Client: The target is a stress protein from Pseudomonadota: MLQHYVFIKYQDHTPADHIDTFIEKMQALKDRIEEIKTLHIGRDELKEARSWDLILDMQFASIEDLRRYQVHPEHQAIMAFNDPHVADVGAIDFGQ

The starting nanobody, numbered sequentially along its chain, is: QVQLQESGGGLVQAGGSLRLSCTTSGLLYLVMIYSWFRQAPGEEREFVGAIKRYRGNTDYADSVKGRFTISRDNAKNTFYLQMNSLKTEDTAVYYCAAGAGRRPSSEESYAYWGQGTQVTVSS

The predicted pose of the binder on its target:
């Protein structure tokens, strides 16, 4: 199993409903892309200077499956929806 | 899957200025960093500078620091190289590049490259 974490920081004044819509779109994607084995989405509550705004916690069977997911047209559409509001992205990937 | 196209090259006199543009398209969400490289005839391609796609942090080769400025306009999917105080030594083919690597000055950080635009600085 490959563990895939993505951390997102949004630009100042990003509407809260944008983030809600992104979460909704990502959760719906779990049912449409077989390569996604697990998906958990967390929203930061502490809002400190070191905090990110959102975490995607995902598992895949392999790096190859992660790559198939990344180029999937429905994932690309969601990323294009999200991208204009993103201030920073972090990621970590490791096997378990 | 990411396409890059340079524009804005040409002939300019020493001491002059020139602005290069790089238009990007395709699967941009995996692109984390943009850069410019250059290659003079008979020389290896060298790093000029880079800009982080989201944060906008910049890095420059020592030879261009203070004279060249990289910027980006994510709404237009374009990034730029403003070249001021040009010298004859700046004559080269300039390439834009995009990728996700950790080392801005390493060509290995960039999966996607433009075809290059000629900049000629006359004395």

Consultant: All structures and outcomes here come from computation, so better and worse refer to predictions rather than measured affinities.

Client: Does swapping the binder's tyrosine 29 to valine favour or disfavour binding?

Consultant: It is predicted to do neither, so the starting design remains the running best. Tyr29, in CDR1, hydrogen-bonds to the backbone of the target's Gln70 and rests against its His75 and Met79. Valine cannot make that bond but lies against all three, which suggests the bond is dispensable.

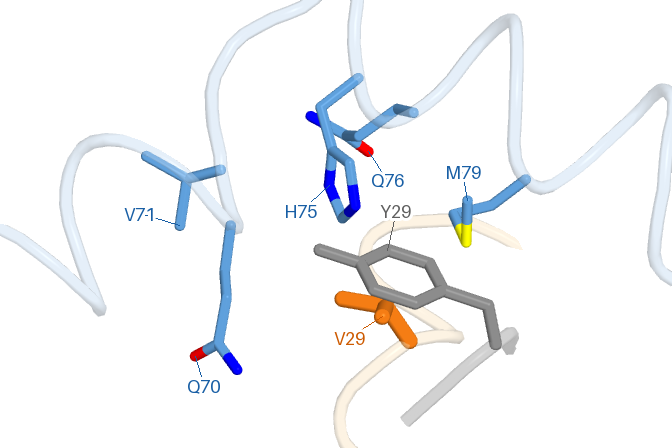
Tyrosine 29 to valine near the target's Gln70, His75 and Met79, with the old side chain gray, the new one orange and target residues blue. In every panel, a dashed line is a polar contact in that particular model; a bond that most other predictions lack is treated as absent in the text.

Client: Are leucine 27 to phenylalanine and tyrosine 54 to arginine likely to hurt the interaction?

Consultant: No, the predicted interaction stays about the same, and neither is kept. In CDR1, Phe27 retains leucine's contact with the target's Gln76 and adds Met79. In CDR2, Tyr54 hydrogen-bonds to the target's Asp83 and lies along Val86, Ala87, Asp88 and Val89. Arginine forms a salt bridge with Asp83 but gives up Asp88, so gains and losses may cancel.

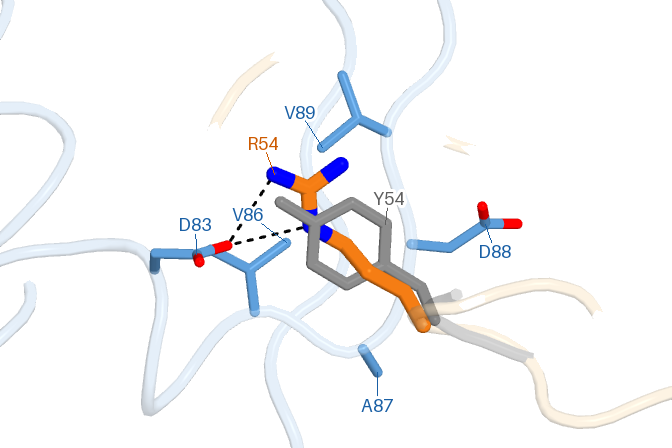
Tyrosine 54 to arginine beside the target's Asp83 and Val86 through Val89.

Client: Is combining arginine 53 to lysine, tyrosine 54 to phenylalanine and arginine 55 to glycine an upgrade?

Consultant: Yes, a predicted upgrade, and it becomes the running best. Lys53 preserves the salt bridge to the target's Asp83. Phe54 lacks tyrosine's hydrogen bond but still covers Asp83, Val86, Asp88 and Val89. Gly55 trades arginine's salt bridge with Asp88 for a backbone-to-backbone hydrogen bond with Ala87, in a target strand. The binder's Tyr29 also leaves His75 and Met79 for Val71. Glycine may let the loop approach the strand closely, though no single swap can take the credit.

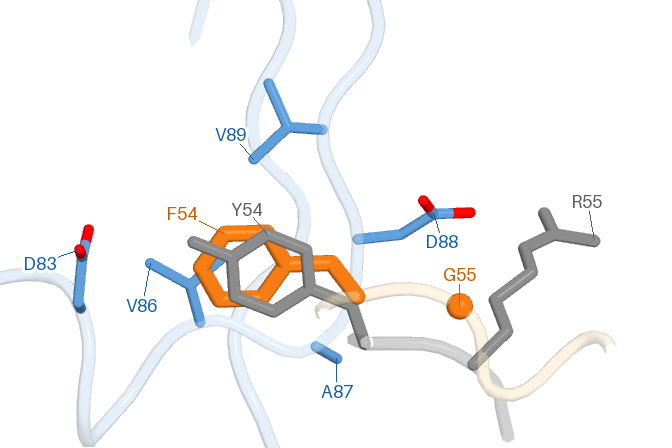
Tyrosine 54 to phenylalanine and arginine 55 to glycine, with the target's Asp83 and Val86 through Val89.

Client: Would leucine 27 to aspartate with leucine 30 to proline count as affinity-maturing?

Consultant: No, predicted affinity stays flat, and the running best stands. Position 27 only grazes the target's Gln76, before and after. Leu30 brushes the target's Arg67 and Gln70, and proline just Gln70. Such marginal contacts probably explain why a charge and a rigid ring are tolerated.

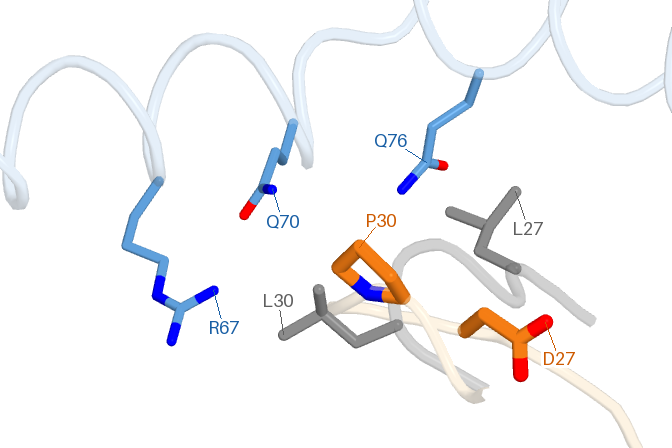
Leucine 27 to aspartate and leucine 30 to proline near the target's Arg67, Gln70 and Gln76.

Client: Where does a variant with tyrosine 29 to asparagine, leucine 30 to lysine and phenylalanine 54 to leucine stand against the running best?

Consultant: Far behind in the predictions, with no reliable placement on the target. Tyr29 had rested on the target's Gln70 and Val71, Leu30 at the fringe, and Phe54 across the patch around Val86 and Val89. Losing both aromatic rings could remove too much packing, but the swaps cannot be judged separately.

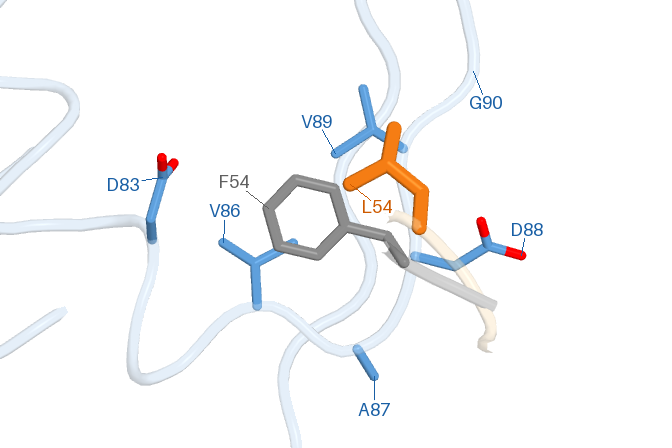
Phenylalanine 54 to leucine, overlaid on the earlier pose, with the target's Asp83 and Val86 through Gly90.

Client: How does predicted affinity change with lysine 53 to arginine and glutamate 107 to leucine?

Consultant: Predicted affinity falls steeply, and the binding position becomes uncertain. Lys53 had paired with the target's Asp83, while Glu107, in CDR3, had no stable contact. Arginine made that same salt bridge in the starting design, so the contacts don't explain this loss.

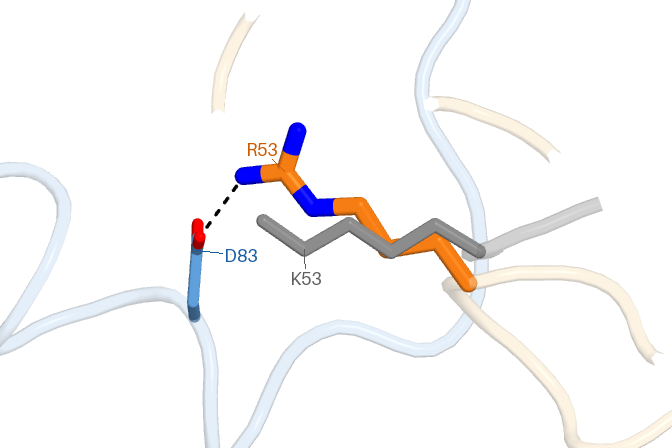
Lysine 53 to arginine beside the target's Asp83.

Client: Do leucine 27 to alanine and phenylalanine 54 to leucine favour or disfavour binding?

Consultant: They are predicted to disfavour it. Ala27 loses a faint touch on the target's Gln76, and Leu54 holds Asp83 and Val89 but lets go of Val86 and Asp88. The binder shifts, breaking both the Lys53 salt bridge and the Gly55 backbone bond. Since position 27 has tolerated other swaps, I suspect the missing ring, which may brace its neighbours against the target.

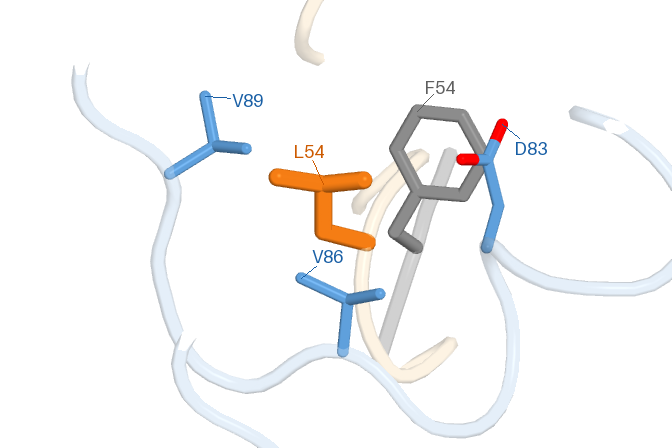
Phenylalanine 54 to leucine with the target's Asp83, Val86 and Val89, the old binder overlaid on the new pose.

Client: Are leucine 27 to isoleucine, tyrosine 29 to alanine and lysine 53 to histidine likely to hurt?

Consultant: No, the modelled interaction is about unchanged, so the running best stays. Ala29 merely skims the target's Gln70 and Gln76, but Ile27 settles against Val71 and Gln76, and the binder's Leu30 against Gln70, perhaps making up for the tyrosine. His53 replaces the salt bridge to the target's Asp83 with a hydrogen bond, which seems adequate here.

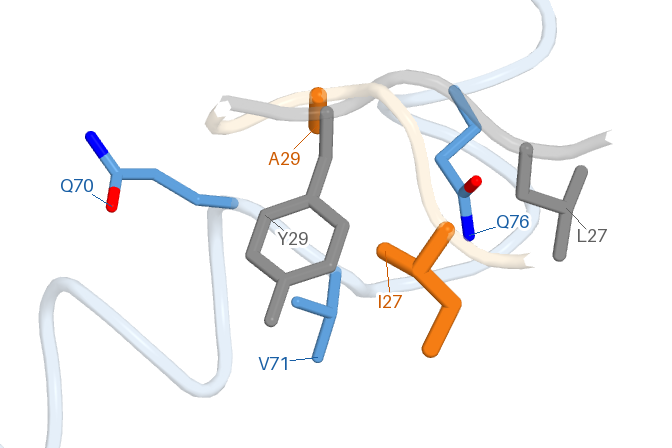
Tyrosine 29 to alanine and leucine 27 to isoleucine beside the target's Gln70, Val71 and Gln76.

Client: Is glycine 55 to glutamate an upgrade?

Consultant: No, a large predicted downgrade, with no dependable pose. Gly55 had bonded to the backbone of the target's Ala87. Glutamate probably crowds that close approach and brings a negative charge near the target's Asp88, where the original arginine offered a complementary one.

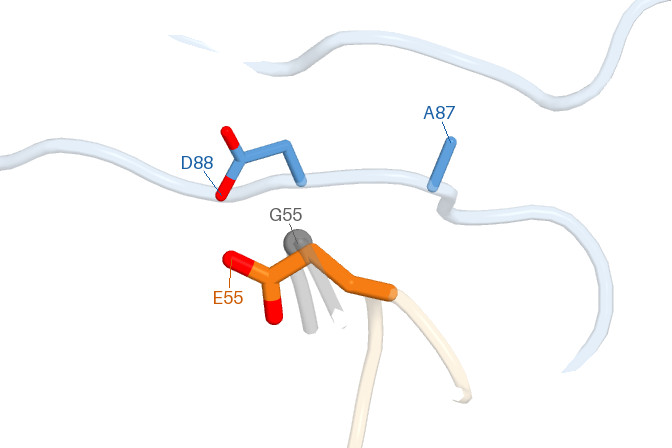
Glycine 55 to glutamate next to the target's Ala87 and Asp88.

Client: Would tyrosine 29 to phenylalanine, phenylalanine 54 to isoleucine and glycine 55 to alanine mature affinity?

Consultant: No, predicted affinity erodes badly, and no convincing complex emerges. Position 29, which faced the target's Gln70 and Val71, loses only a hydroxyl. The likelier causes are branched Ile54 replacing the flat ring on the target's Val86 and Val89, and Ala55 adding a methyl beside Ala87, though neither is isolated.

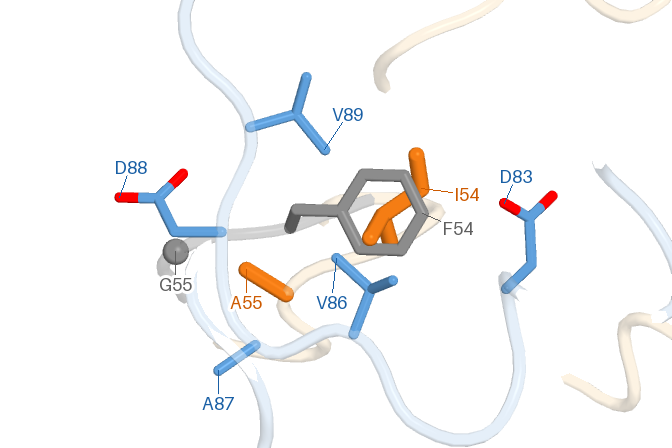
Phenylalanine 54 to isoleucine and glycine 55 to alanine, with the target's Asp83 and Val86 through Val89.

Client: Where does phenylalanine 54 to arginine with alanine 111 to aspartate stand against the running best?

Consultant: It is predicted to be far behind, without a trustworthy pose. The ring on the target's valines is gone, while Ala111, in CDR3, had no lasting contact to lose. Arg54 was tolerated earlier, with arginines at 53 and 55, so either its surroundings matter or Asp111 does indirect harm.

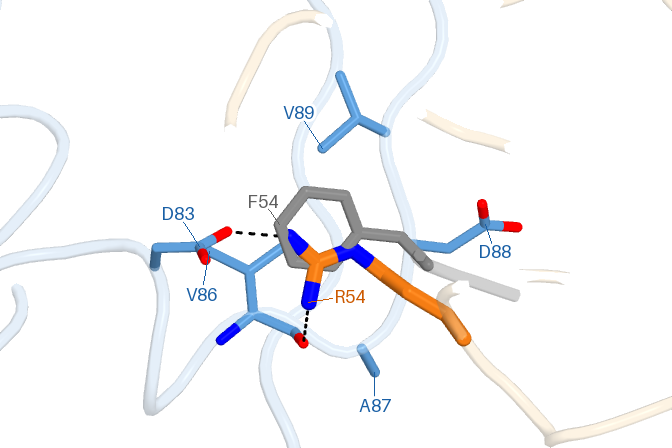
Phenylalanine 54 to arginine beside the target's Asp83 and Val86 through Val89.

Client: Describe the change in predicted affinity from phenylalanine 54 to glycine.

Consultant: Predicted affinity falls, and the binder has no well-defined placement. This lone swap removes the side chain that covered the target's Asp83, Val86, Asp88 and Val89. That suggests the ring itself contributes, although glycine may also loosen the loop.

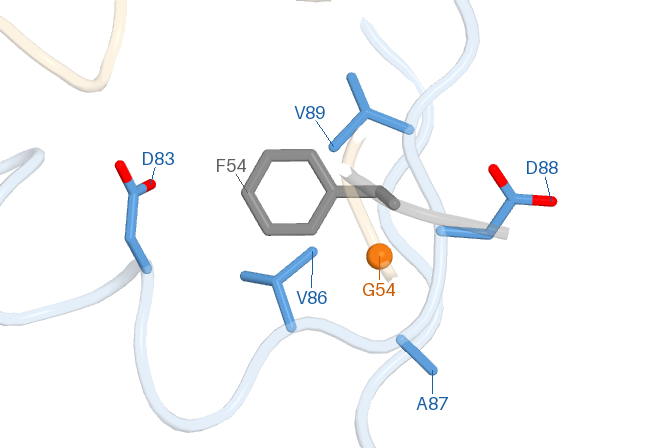
Phenylalanine 54 to glycine, overlaid on the earlier pose, with the target's Asp83 and Val86 through Val89.

Client: Do leucine 30 to glycine, lysine 53 to histidine and phenylalanine 54 to valine favour or disfavour binding?

Consultant: They strongly disfavour it in the predictions, leaving the pose unresolved. Leu30 had only brushed the target, and histidine has already stood in for Lys53 at the target's Asp83. Suspicion therefore falls on Val54, which is hydrophobic but perhaps too short to span phenylalanine's patch.

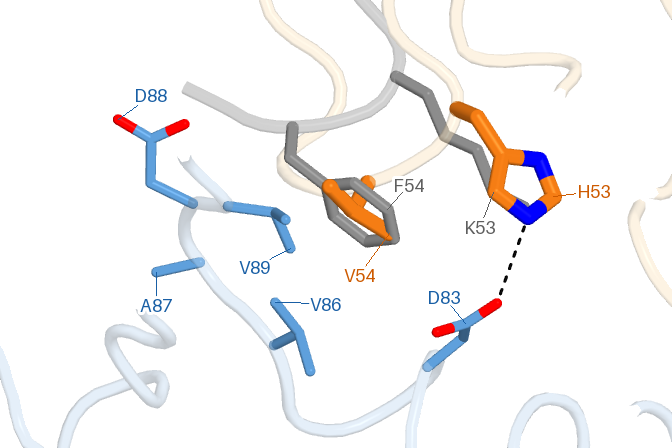
Phenylalanine 54 to valine and lysine 53 to histidine, with the target's Asp83 and Val86 through Val89.

Client: Are tyrosine 29 to valine and asparagine 57 to glycine likely to hurt the interaction?

Consultant: No, they are expected to help, and this variant becomes the running best. Where Tyr29 lay on the target's Gln70 and Val71, valine sits against Gln76 and Met79, and the binder's Leu30 takes over Val71. Position 57, in CDR2, has no steady contact either way. Val29 alone made little difference in the starting design, so the gain may depend on Gly57 or on the earlier CDR2 swaps.

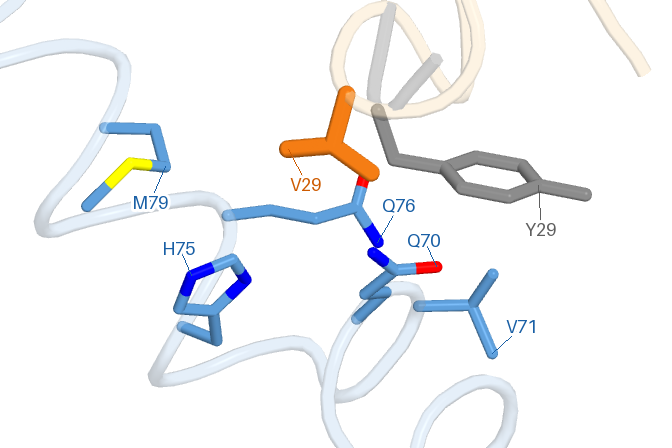
Tyrosine 29 to valine among the target's Gln70, Val71, His75, Gln76 and Met79.

Client: Is phenylalanine 54 to aspartate an upgrade?

Consultant: No, a severe predicted downgrade, and no credible pose remains. Aspartate offers little surface to the target's Val86 and Val89, and its charge would sit near the target's Asp83 and Asp88. Lost packing and repulsion probably act together.

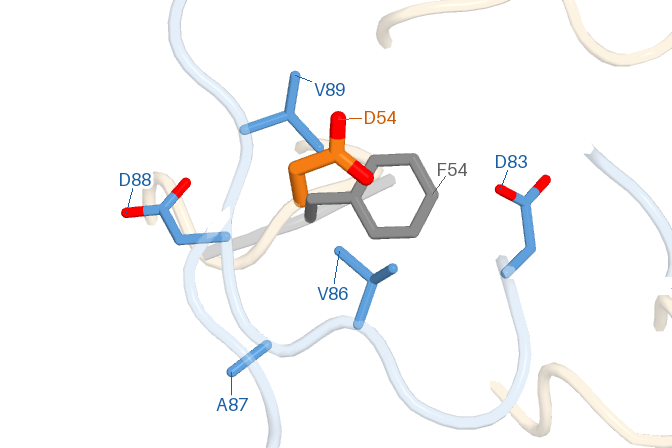
Phenylalanine 54 to aspartate, overlaid on the earlier pose, with the target's Asp83 and Val86 through Val89.

Client: Would leucine 28 to proline with glycine 55 to serine be affinity-maturing?

Consultant: No, computed affinity erodes sharply, and the binder cannot be placed with confidence. Leu28 had only a glancing contact with the target's Gln76, but proline could distort CDR1. Serine may obstruct the backbone bond from position 55 to the target's Ala87. Either could be responsible.

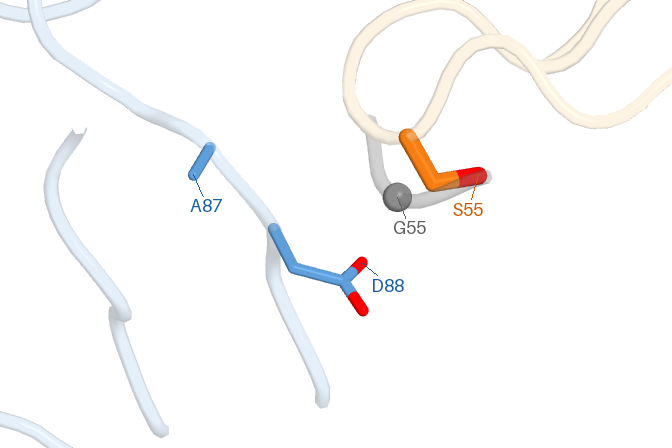
Glycine 55 to serine next to the target's Ala87 and Asp88.

Client: Where do valine 29 to glutamine, lysine 53 to arginine and phenylalanine 54 to methionine leave us against the running best?

Consultant: Far behind, by prediction, with no settled pose. The swaps disturb Val29 on the target's Gln76 and Met79, Lys53 on Asp83, and Phe54 on the valine patch. Flexible methionine may be a poor substitute for a rigid ring, but the blame cannot be divided.

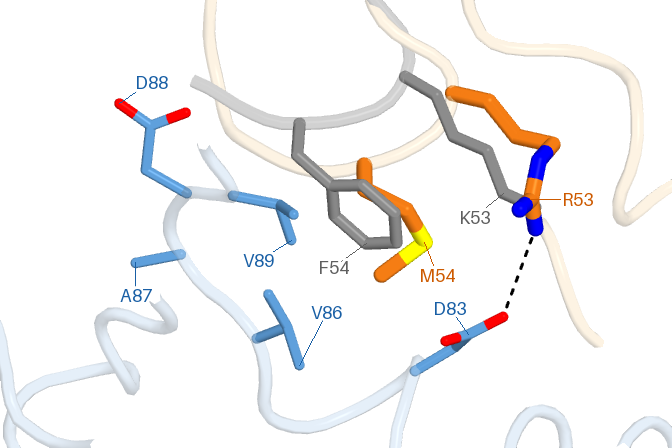
Phenylalanine 54 to methionine and lysine 53 to arginine, with the target's Asp83 and Val86 through Val89.

Client: What happens to predicted affinity with methionine 32 to glutamine?

Consultant: Predicted affinity rises, making this the running best. Neither residue at this CDR1 position touches the target consistently, so the contacts don't explain the gain. An effect on loop shape is possible, but only a guess.

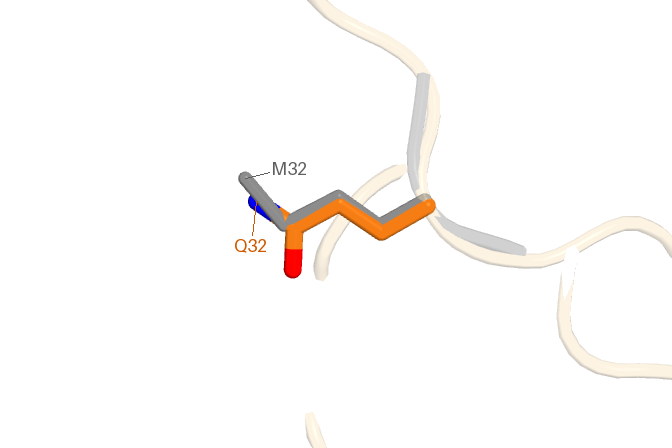
Methionine 32 to glutamine, with no target residue near enough to draw.

Client: Which design is best overall?

Consultant: That one, which carries Val29, Gln32, Lys53, Phe54, Gly55 and Gly57. It is predicted to bind far better than the starting design, though confidence in its interface is only moderate. Its sequence is: QVQLQESGGGLVQAGGSLRLSCTTSGLLVLVQIYSWFRQAPGEEREFVGAIKKFGGGTDYADSVKGRFTISRDNAKNTFYLQMNSLKTEDTAVYYCAAGAGRRPSSEESYAYWGQGTQVTVSS

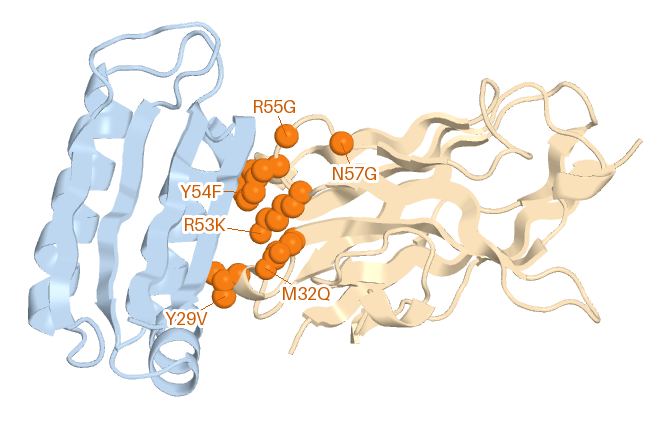
The final complex, with the target pale blue, the binder pale orange and side chains that differ from the start as orange spheres.

Client: What does this target want from a binder?

Consultant: The predictions favour an interface carried by CDR2. Position 53 needs a partner for the target's Asp83: lysine suits it, histidine can serve, and both returns to arginine fared badly alongside other swaps. Position 54 wants an aromatic ring across the target's Asp83, Val86, Asp88 and Val89. Glycine at 55 appears to let the backbone bond with the target's Ala87.

In CDR1, the predictions favour modest hydrophobic side chains, with Val29 on the target's Gln76 and Met79 and Leu30 on its Val71, while position 27 is forgiving. Gln32 is worth keeping despite its lack of steady contact, as is Gly57, whose own contribution is unknown.

Above all, avoid acidic residues at 54 and 55, close to the target's aspartates. Once Phe54 and Gly55 are in place, every variant that replaces either is predicted to bind worse, even with a hydrophobic substitute at 54 or a small one at 55.